Client: My target is a bacterial protein containing a polymerase nucleotidyl transferase domain. The site spans helix, strand and loop residues, including the C-terminal tail, and the binder is an antibody Fv.

Target sequence: MQKKLSSSVKIFYPQYSKEEVLEKIREALPQLSENLPLVLVVLFGSYAKGNFTAFSDIDLLVVYEDPIREDAFKIVKKSIRLRGLEPHVYSLSEFKEMENTISKMIENGVIILDKTK

Starting Fv: VH: QVQLVQSGAEVKKPGSSVKVSCKASGYTFTDYDDSWVRQAPGQGLEYLGIIDIETGYTNYNEKFKGRVTITADKSTSTAYMELSSLRSEDTAVYYCAREPYSDVEVEDPSNVWGQGTMVTVSS VL: DVVMTQSPLSLPVTLGQPASISCRSSQSNKFLQKFISRYWFQQRPGQSPRRLIYEASNRDSGVPDRFSGSGSGTDFTLKISRVEAEDVGVYYCMQTRLFDGTFGQGTKLEIK

Predicted complex (target, then binder):
Amino acid sequence: MQKKLSSSVKIFYPQYSKEEVLEKIREALPQLSENLPLVLVVLFGSYAKGNFTAFSDIDLLVVYEDPIREDAFKIVKKSIRLRGLEPHVYSLSEFKEMENTISKMIENGVIILDKTK
Amino acid sequence: QVQLVQSGAEVKKPGSSVKVSCKASGYTFTDYDDSWVRQAPGQGLEYLGIIDIETGYTNYNEKFKGRVTITADKSTSTAYMELSSLRSEDTAVYYCAREPYSDVEVEDPSNVWGQGTMVTVSS
Amino acid sequence: DVVMTQSPLSLPVTLGQPASISCRSSQSNKFLQKFISRYWFQQRPGQSPRRLIYEASNRDSGVPDRFSGSGSGTDFTLKISRVEAEDVGVYYCMQTRLFDGTFGQGTKLEIK
Repeated sequence: MQKKLSSSVKIFYPQYSKEEVLEKIREALPQLSENLPLVLVVLFGSYAKGNFTAFSDIDLLVVYEDPIREDAFKIVKKSIRLRGLEPHVYSLSEFKEMENTISKMIENGVIILDKTK
Repeated sequence: QVQLVQSGAEVKKPGSSVKVSCKASGYTFTDYDDSWVRQAPGQGLEYLGIIDIETGYTNYNEKFKGRVTITADKSTSTAYMELSSLRSEDTAVYYCAREPYSDVEVEDPSNVWGQGTMVTVSS
Repeated sequence: DVVMTQSPLSLPVTLGQPASISCRSSQSNKFLQKFISRYWFQQRPGQSPRRLIYEASNRDSGVPDRFSGSGSGTDFTLKISRVEAEDVGVYYCMQTRLFDGTFGQGTKLEIK
């Protein structure tokens, strides 16, 4: 969304609220699950914290069951149609290898799906 | 009624393998995971691993990785646990159990266990 | 590797009195604790184990309301408000995370 306040300044507003992003992701999960065996989905980054801007990516962790799928990133992008979506897609084995790095990245995230709970 | 019925007791020699079956009935087999747990005589419970019946994905306790294999036959609604390179320490009762998904609305979320299969490893 | 420590290991209780069993996980990483599911199991003499509590505090179907679970992070507890004769057996805590699972050592509950 875009609003113009004066001829010398342009202010851009985010297209979605945090709640709208969460709702759209949850609505997409059933279809995504049919194409990718999901384990964990976490919204993180500025959207999870609520400090996002019009230029912020929508950062989403997606973890799926092994083995590695070369098409996993495309499946997520296709299934969750949000402008600015930045998927971080890992098989469960890749996620476990990178746990320390990823845990810092999603520290303040919102868990949307956790199949193992 | 939901039921898991395991194969009968087995006596094995060290170095051999055992394959325990777990036949499911009374529910949609592919809607649940199947897990395996053992209990040595007089000892506590020890987790072996799990299979996602729908996808075939498996995860094993690191202690047993390389020796344990869990499989499922969807056509007979039967899960299997195979333990290789048997040792006397593997003497135990082996249980299978049905695991519901926590975030999926299944008809019956209950955890159900088989009756156990005694495996004795002796020279 | 995660170690689950139960306390006490032996629990003699007078009929009608409360009982409490604690469980501690060695998983100290606060972020990884968000993915932990916490369970309690009962094994009566000569029987298969039975899940009593899932996700730390929820009773399974058919579990009497005298059983309650609580706790988060590394510490969680099973309480029995009034012990009955049928409660004799061994109680196990369990932690799971992303398909990995670990049981505690067990607590033998006996009527004294």

Consultant: Every structure and binding effect here is computed, not measured. Numbering is sequential along each chain. I label antibody residues heavy or light, and call the best design so far the template.

Client: What does heavy Y57M + S102D do?

Consultant: It ranks far worse than the start. In CDR-H2, heavy Y57 rests against target E65, D66 and L92, while in CDR-H3, heavy S102 hydrogen-bonds to the backbone of target D114 and K117. The variant cannot be placed reliably, and the effects of the two substitutions cannot be separated.

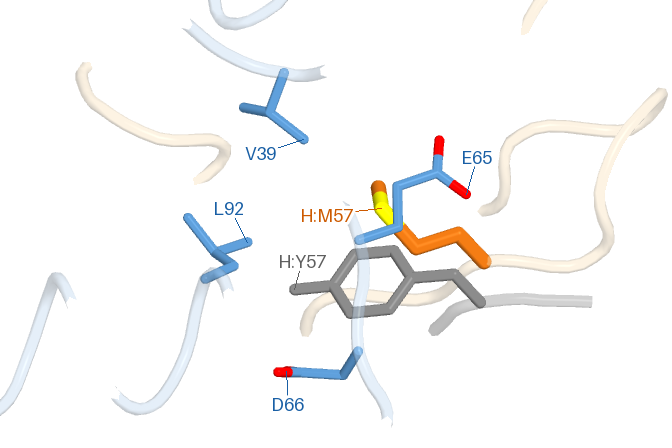
Heavy Y57M near target V39, E65, D66 and L92, with the old side chain gray, the new one orange and target residues blue. Dashes in these pictures mark polar contacts in a single prediction; the description keeps to bonds found in a majority of the models.

Client: And light S37N, in CDR-L1?

Consultant: That is a large predicted loss. The serine hydrogen-bonds to the backbone of target T116. Asparagine may be too bulky so near the tail, though the modelled complex is too uncertain to show that.

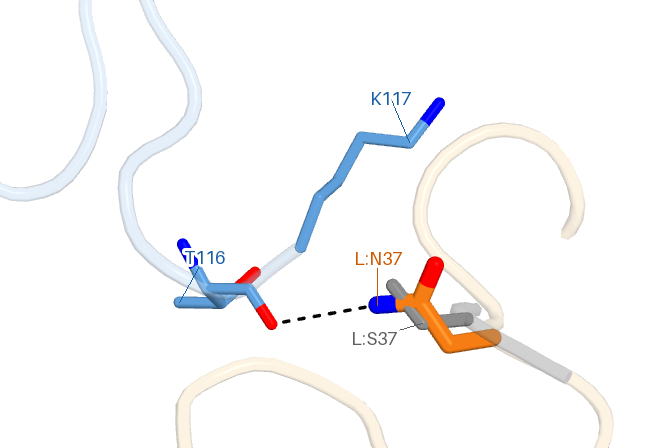
Light S37N beside target T116 and K117.

Client: How does light F99N fare?

Consultant: Predicted affinity is much lower. This CDR-L3 ring lies among target V39, L92, K115 and T116. No dependable arrangement emerges with asparagine, and I infer that a small polar amide cannot replace the ring's nonpolar surface.

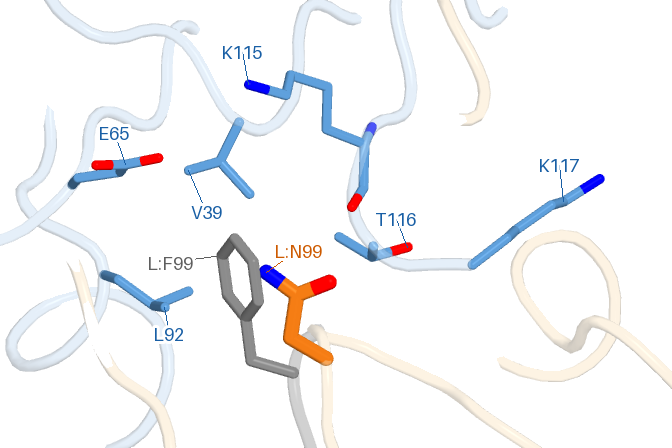
Light F99N with target V39, E65, L92, K115, T116 and K117.

Client: What about light R97H, in the same loop?

Consultant: It ranks far better and becomes the template. Arginine forms a salt bridge with target E99, whereas histidine hydrogen-bonds to that glutamate and sits against it. CDR-L1 adjusts too: light N29 gains a hydrogen bond to target N100, light F31 trades target I106 for K104, and light F35 trades target I111 for F95. The compact ring may let both loops settle better on this helical surface, outweighing the lost charge pair.

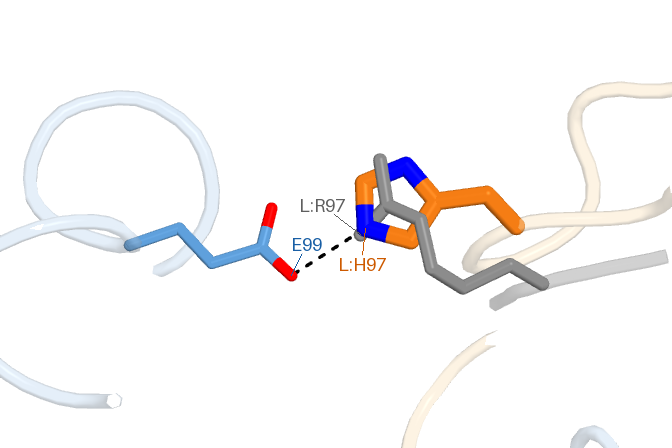
Light R97H beside target E99.

Client: What happens with heavy Y101S + light S37I?

Consultant: The pair is predicted to be very damaging. Heavy Y101 leans on target K115, but serine keeps no stable contact. Light S37 only grazes target T116 and K117 in this template, and isoleucine presses against K117. Heavy S102 and D103 gain polar links to target K115, yet heavy D52 loses its salt bridge there, and heavy D52 and T55 lose contacts with target E65. Either substitution could be responsible.

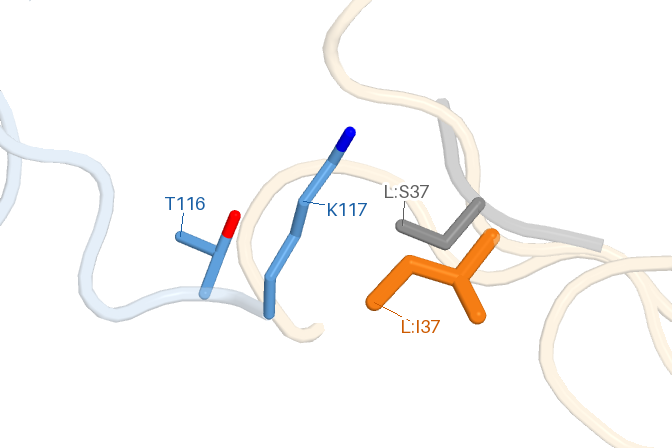
Light S37I beside target T116 and K117.

Client: And light F99T?

Consultant: It ranks far below the template. The phenylalanine's contacts with target V39, L92, K115 and T116 give way to a complex that cannot be modelled with confidence. Threonine, like asparagine, is smaller and more polar, which suggests that this spot needs hydrophobic bulk.

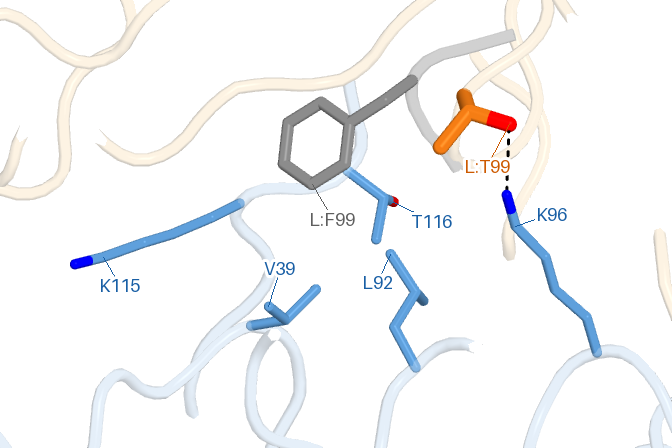
Light F99T with target V39, L92, K96, K115 and T116.

Client: What does light F31L do?

Consultant: It is predicted to be tolerated, ranking about level, so the template stays. The ring touches target S103, K104 and E107. Leucine touches target N100 and K104, and its backbone hydrogen-bonds to S103, while light L98 loses a backbone hydrogen bond to target K96. These exchanges seem to balance.

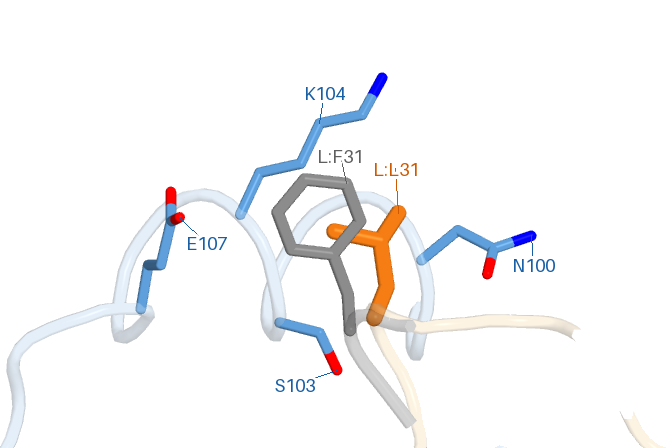
Light F31L with target N100, S103, K104 and E107.

Client: How about heavy Y57K?

Consultant: Predicted affinity is far lower. Lysine still meets target E65 and hydrogen-bonds to the backbone of D66, but lacks the tyrosine's contact with L92. Nearby, heavy D52 and T55 lose contacts with target E65, and heavy N59 loses its hydrogen bond to target K96. The ring probably helps seat all of CDR-H2.

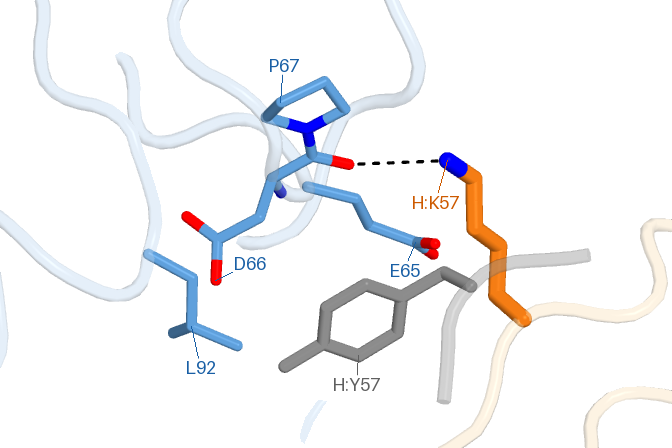
Heavy Y57K with target E65, D66, P67 and L92.

Client: And light L98E?

Consultant: This one is predicted to be very harmful. The leucine nestles against target L92, F95 and K96, with a backbone hydrogen bond to K96. The variant has no trustworthy placement, but burying a carboxylate against leucine and phenylalanine would plausibly be costly, even with a lysine nearby.

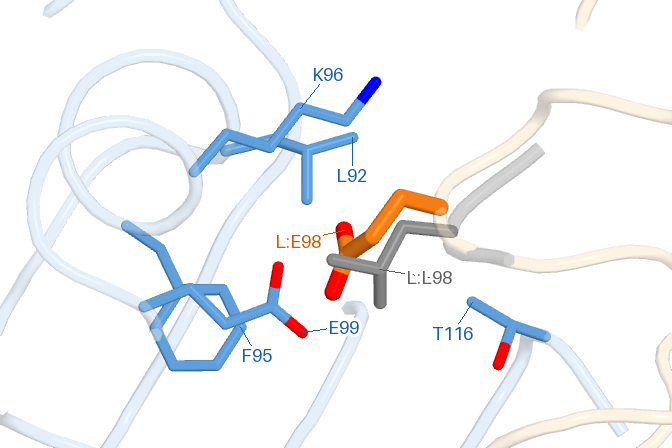
Light L98E, laid onto the earlier design's pose, with target L92, F95, K96, E99 and T116.

Client: What comes of heavy V104Y, in CDR-H3?

Consultant: Predicted affinity is essentially unchanged, and valine stays. It only brushes target L113, and tyrosine finds no lasting contact, so there appears to be little to lose or gain.

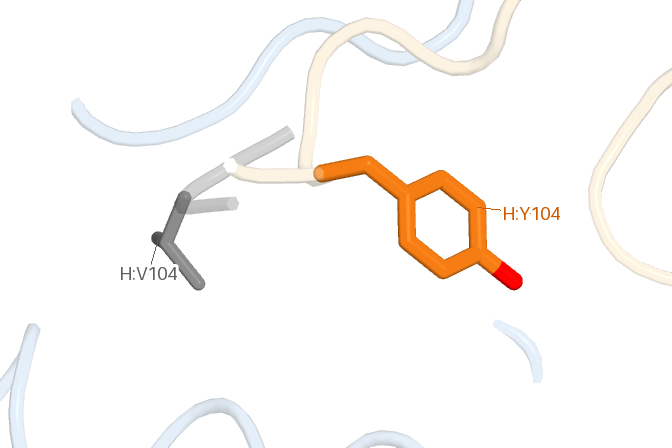
Heavy V104Y, with the old binder laid onto the new pose and no target residue close enough to draw.

Client: What about heavy D52R?

Consultant: That is a predicted gain, and it joins light R97H in the template. The aspartate forms a salt bridge with target K115 but sits against the like charge of E65. Arginine pairs with target E65 instead, while touching K115 and hydrogen-bonding to its backbone. Heavy T55 gains packing with target E65, and light L98 with T116, although light I36 loses a backbone hydrogen bond to target K117. Turning repulsion into attraction is the likely benefit.

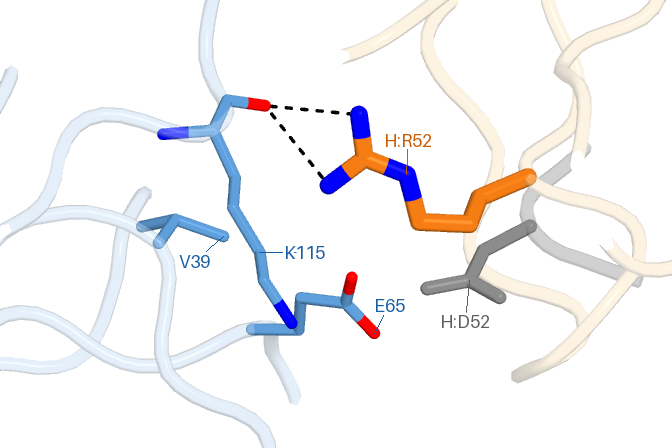
Heavy D52R with target V39, E65 and K115.

Client: How does heavy Y101V + light F31W compare?

Consultant: It ranks better, and both substitutions are carried forward. Valine keeps the tyrosine's contact with target K115. Tryptophan keeps target S103, K104 and E107, reaches N100, and adds a hydrogen bond from its own backbone to S103. Heavy S102 gains hydrogen bonds to the backbone of target T116 and K117, while heavy R52 loses its packing against K115. The broader ring may cover the helix better, or valine may let CDR-H3 fit the tail more closely, but neither substitution is assessed alone.

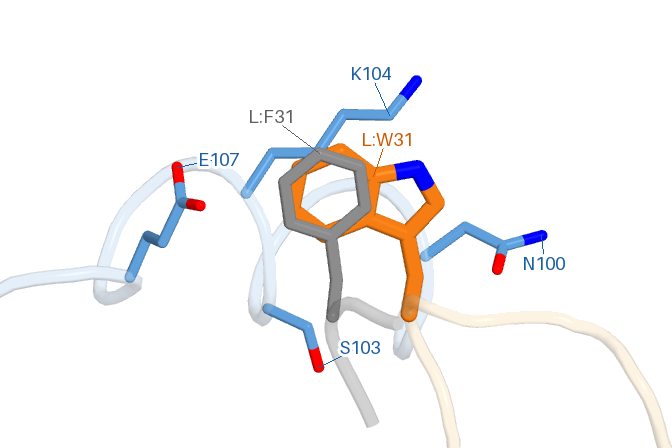
Light F31W with target N100, S103, K104 and E107.

Client: And heavy Y57F?

Consultant: It is predicted to be harmless, with no clear gain, so tyrosine stays. Phenylalanine holds target E65 and L92 but lets go of D66, and light F99 picks up target V39. Set beside the lysine variant, this suggests that the ring matters more than the hydroxyl.

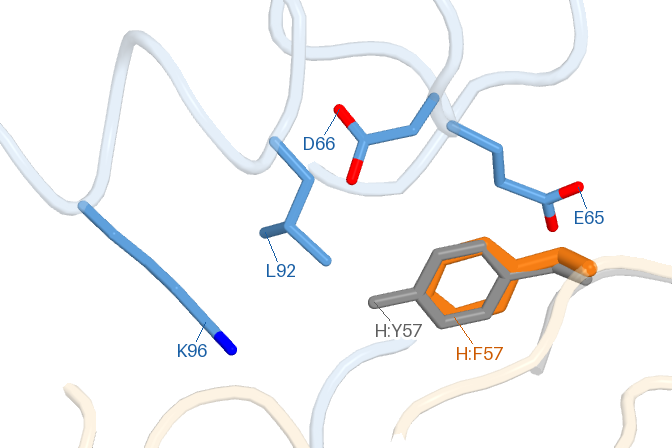
Heavy Y57F with target E65, D66, L92 and K96.

Client: What does light D100K do?

Consultant: The variant ranks worse and is not kept. A salt bridge with target K96 becomes a meeting of positive charges, and heavy N59 loses its hydrogen bond to that same lysine. New contacts from light K34, S37 and F99, to target E107, K117 and V39 respectively, apparently do not compensate.

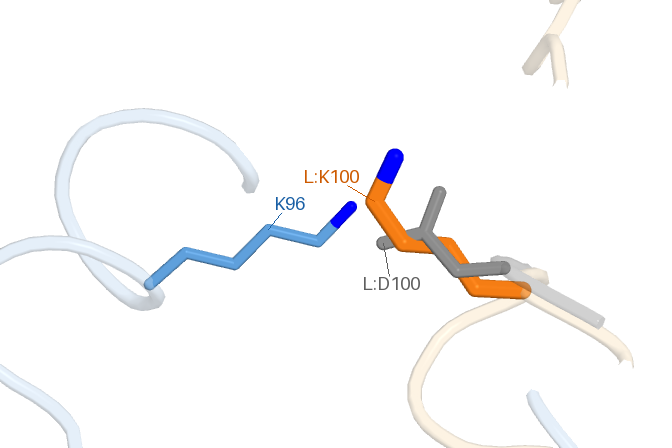
Light D100K beside target K96.

Client: How about light K34L?

Consultant: It ranks level with the template, which stays as it is. Both residues hydrogen-bond to target K117 through their backbone, which may explain the indifference. Leucine adds a contact with target I111, to no evident benefit.

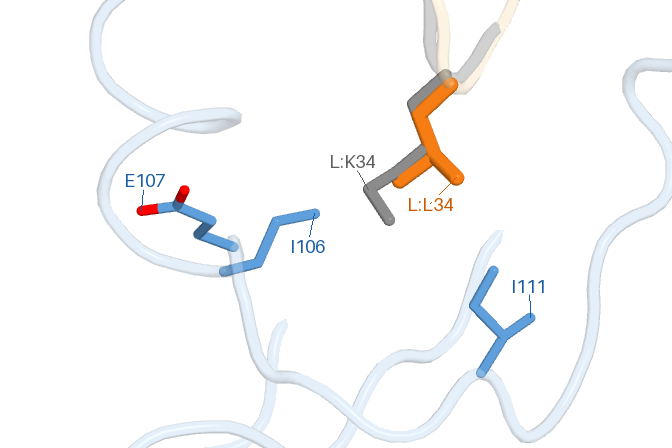
Light K34L with target I106, E107 and I111.

Client: Which design is best overall?

Consultant: The one with heavy D52R + Y101V and light F31W + R97H. It ranks far better than the start, and its interface is predicted with confidence.

Its sequence: VH: QVQLVQSGAEVKKPGSSVKVSCKASGYTFTDYDDSWVRQAPGQGLEYLGIIRIETGYTNYNEKFKGRVTITADKSTSTAYMELSSLRSEDTAVYYCAREPVSDVEVEDPSNVWGQGTMVTVSS VL: DVVMTQSPLSLPVTLGQPASISCRSSQSNKWLQKFISRYWFQQRPGQSPRRLIYEASNRDSGVPDRFSGSGSGTDFTLKISRVEAEDVGVYYCMQTHLFDGTFGQGTKLEIK

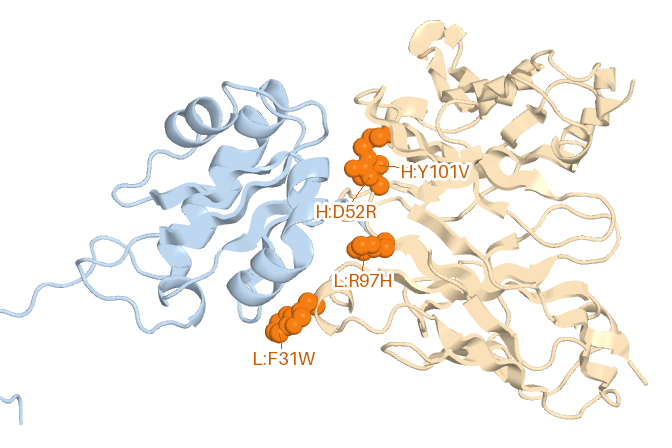
The whole final complex, with the target pale blue, the binder pale orange and side chains that differ from the start as orange spheres.

Client: So what does this target want from a binder?

Consultant: The predictions favor a hydrophobic centre, with light L98, light F99 and a tyrosine or phenylalanine at heavy 57 covering the patch around target L92 and F95. Around it they favor matched charges, with arginine at heavy 52 for target E65 and aspartate at light 100 for target K96, though target E99 prefers histidine to arginine at light 97. Tryptophan at light 31 and valine at heavy 101 are favored as a pair. Along the target's tail, the best design keeps small serines at light 37 and heavy 102, although only the former is varied alone. Light 34 and heavy 104 show some freedom.

They argue against small polar residues at light 99, glutamate at light 98, lysine at heavy 57 or light 100, and probably added bulk at light 37.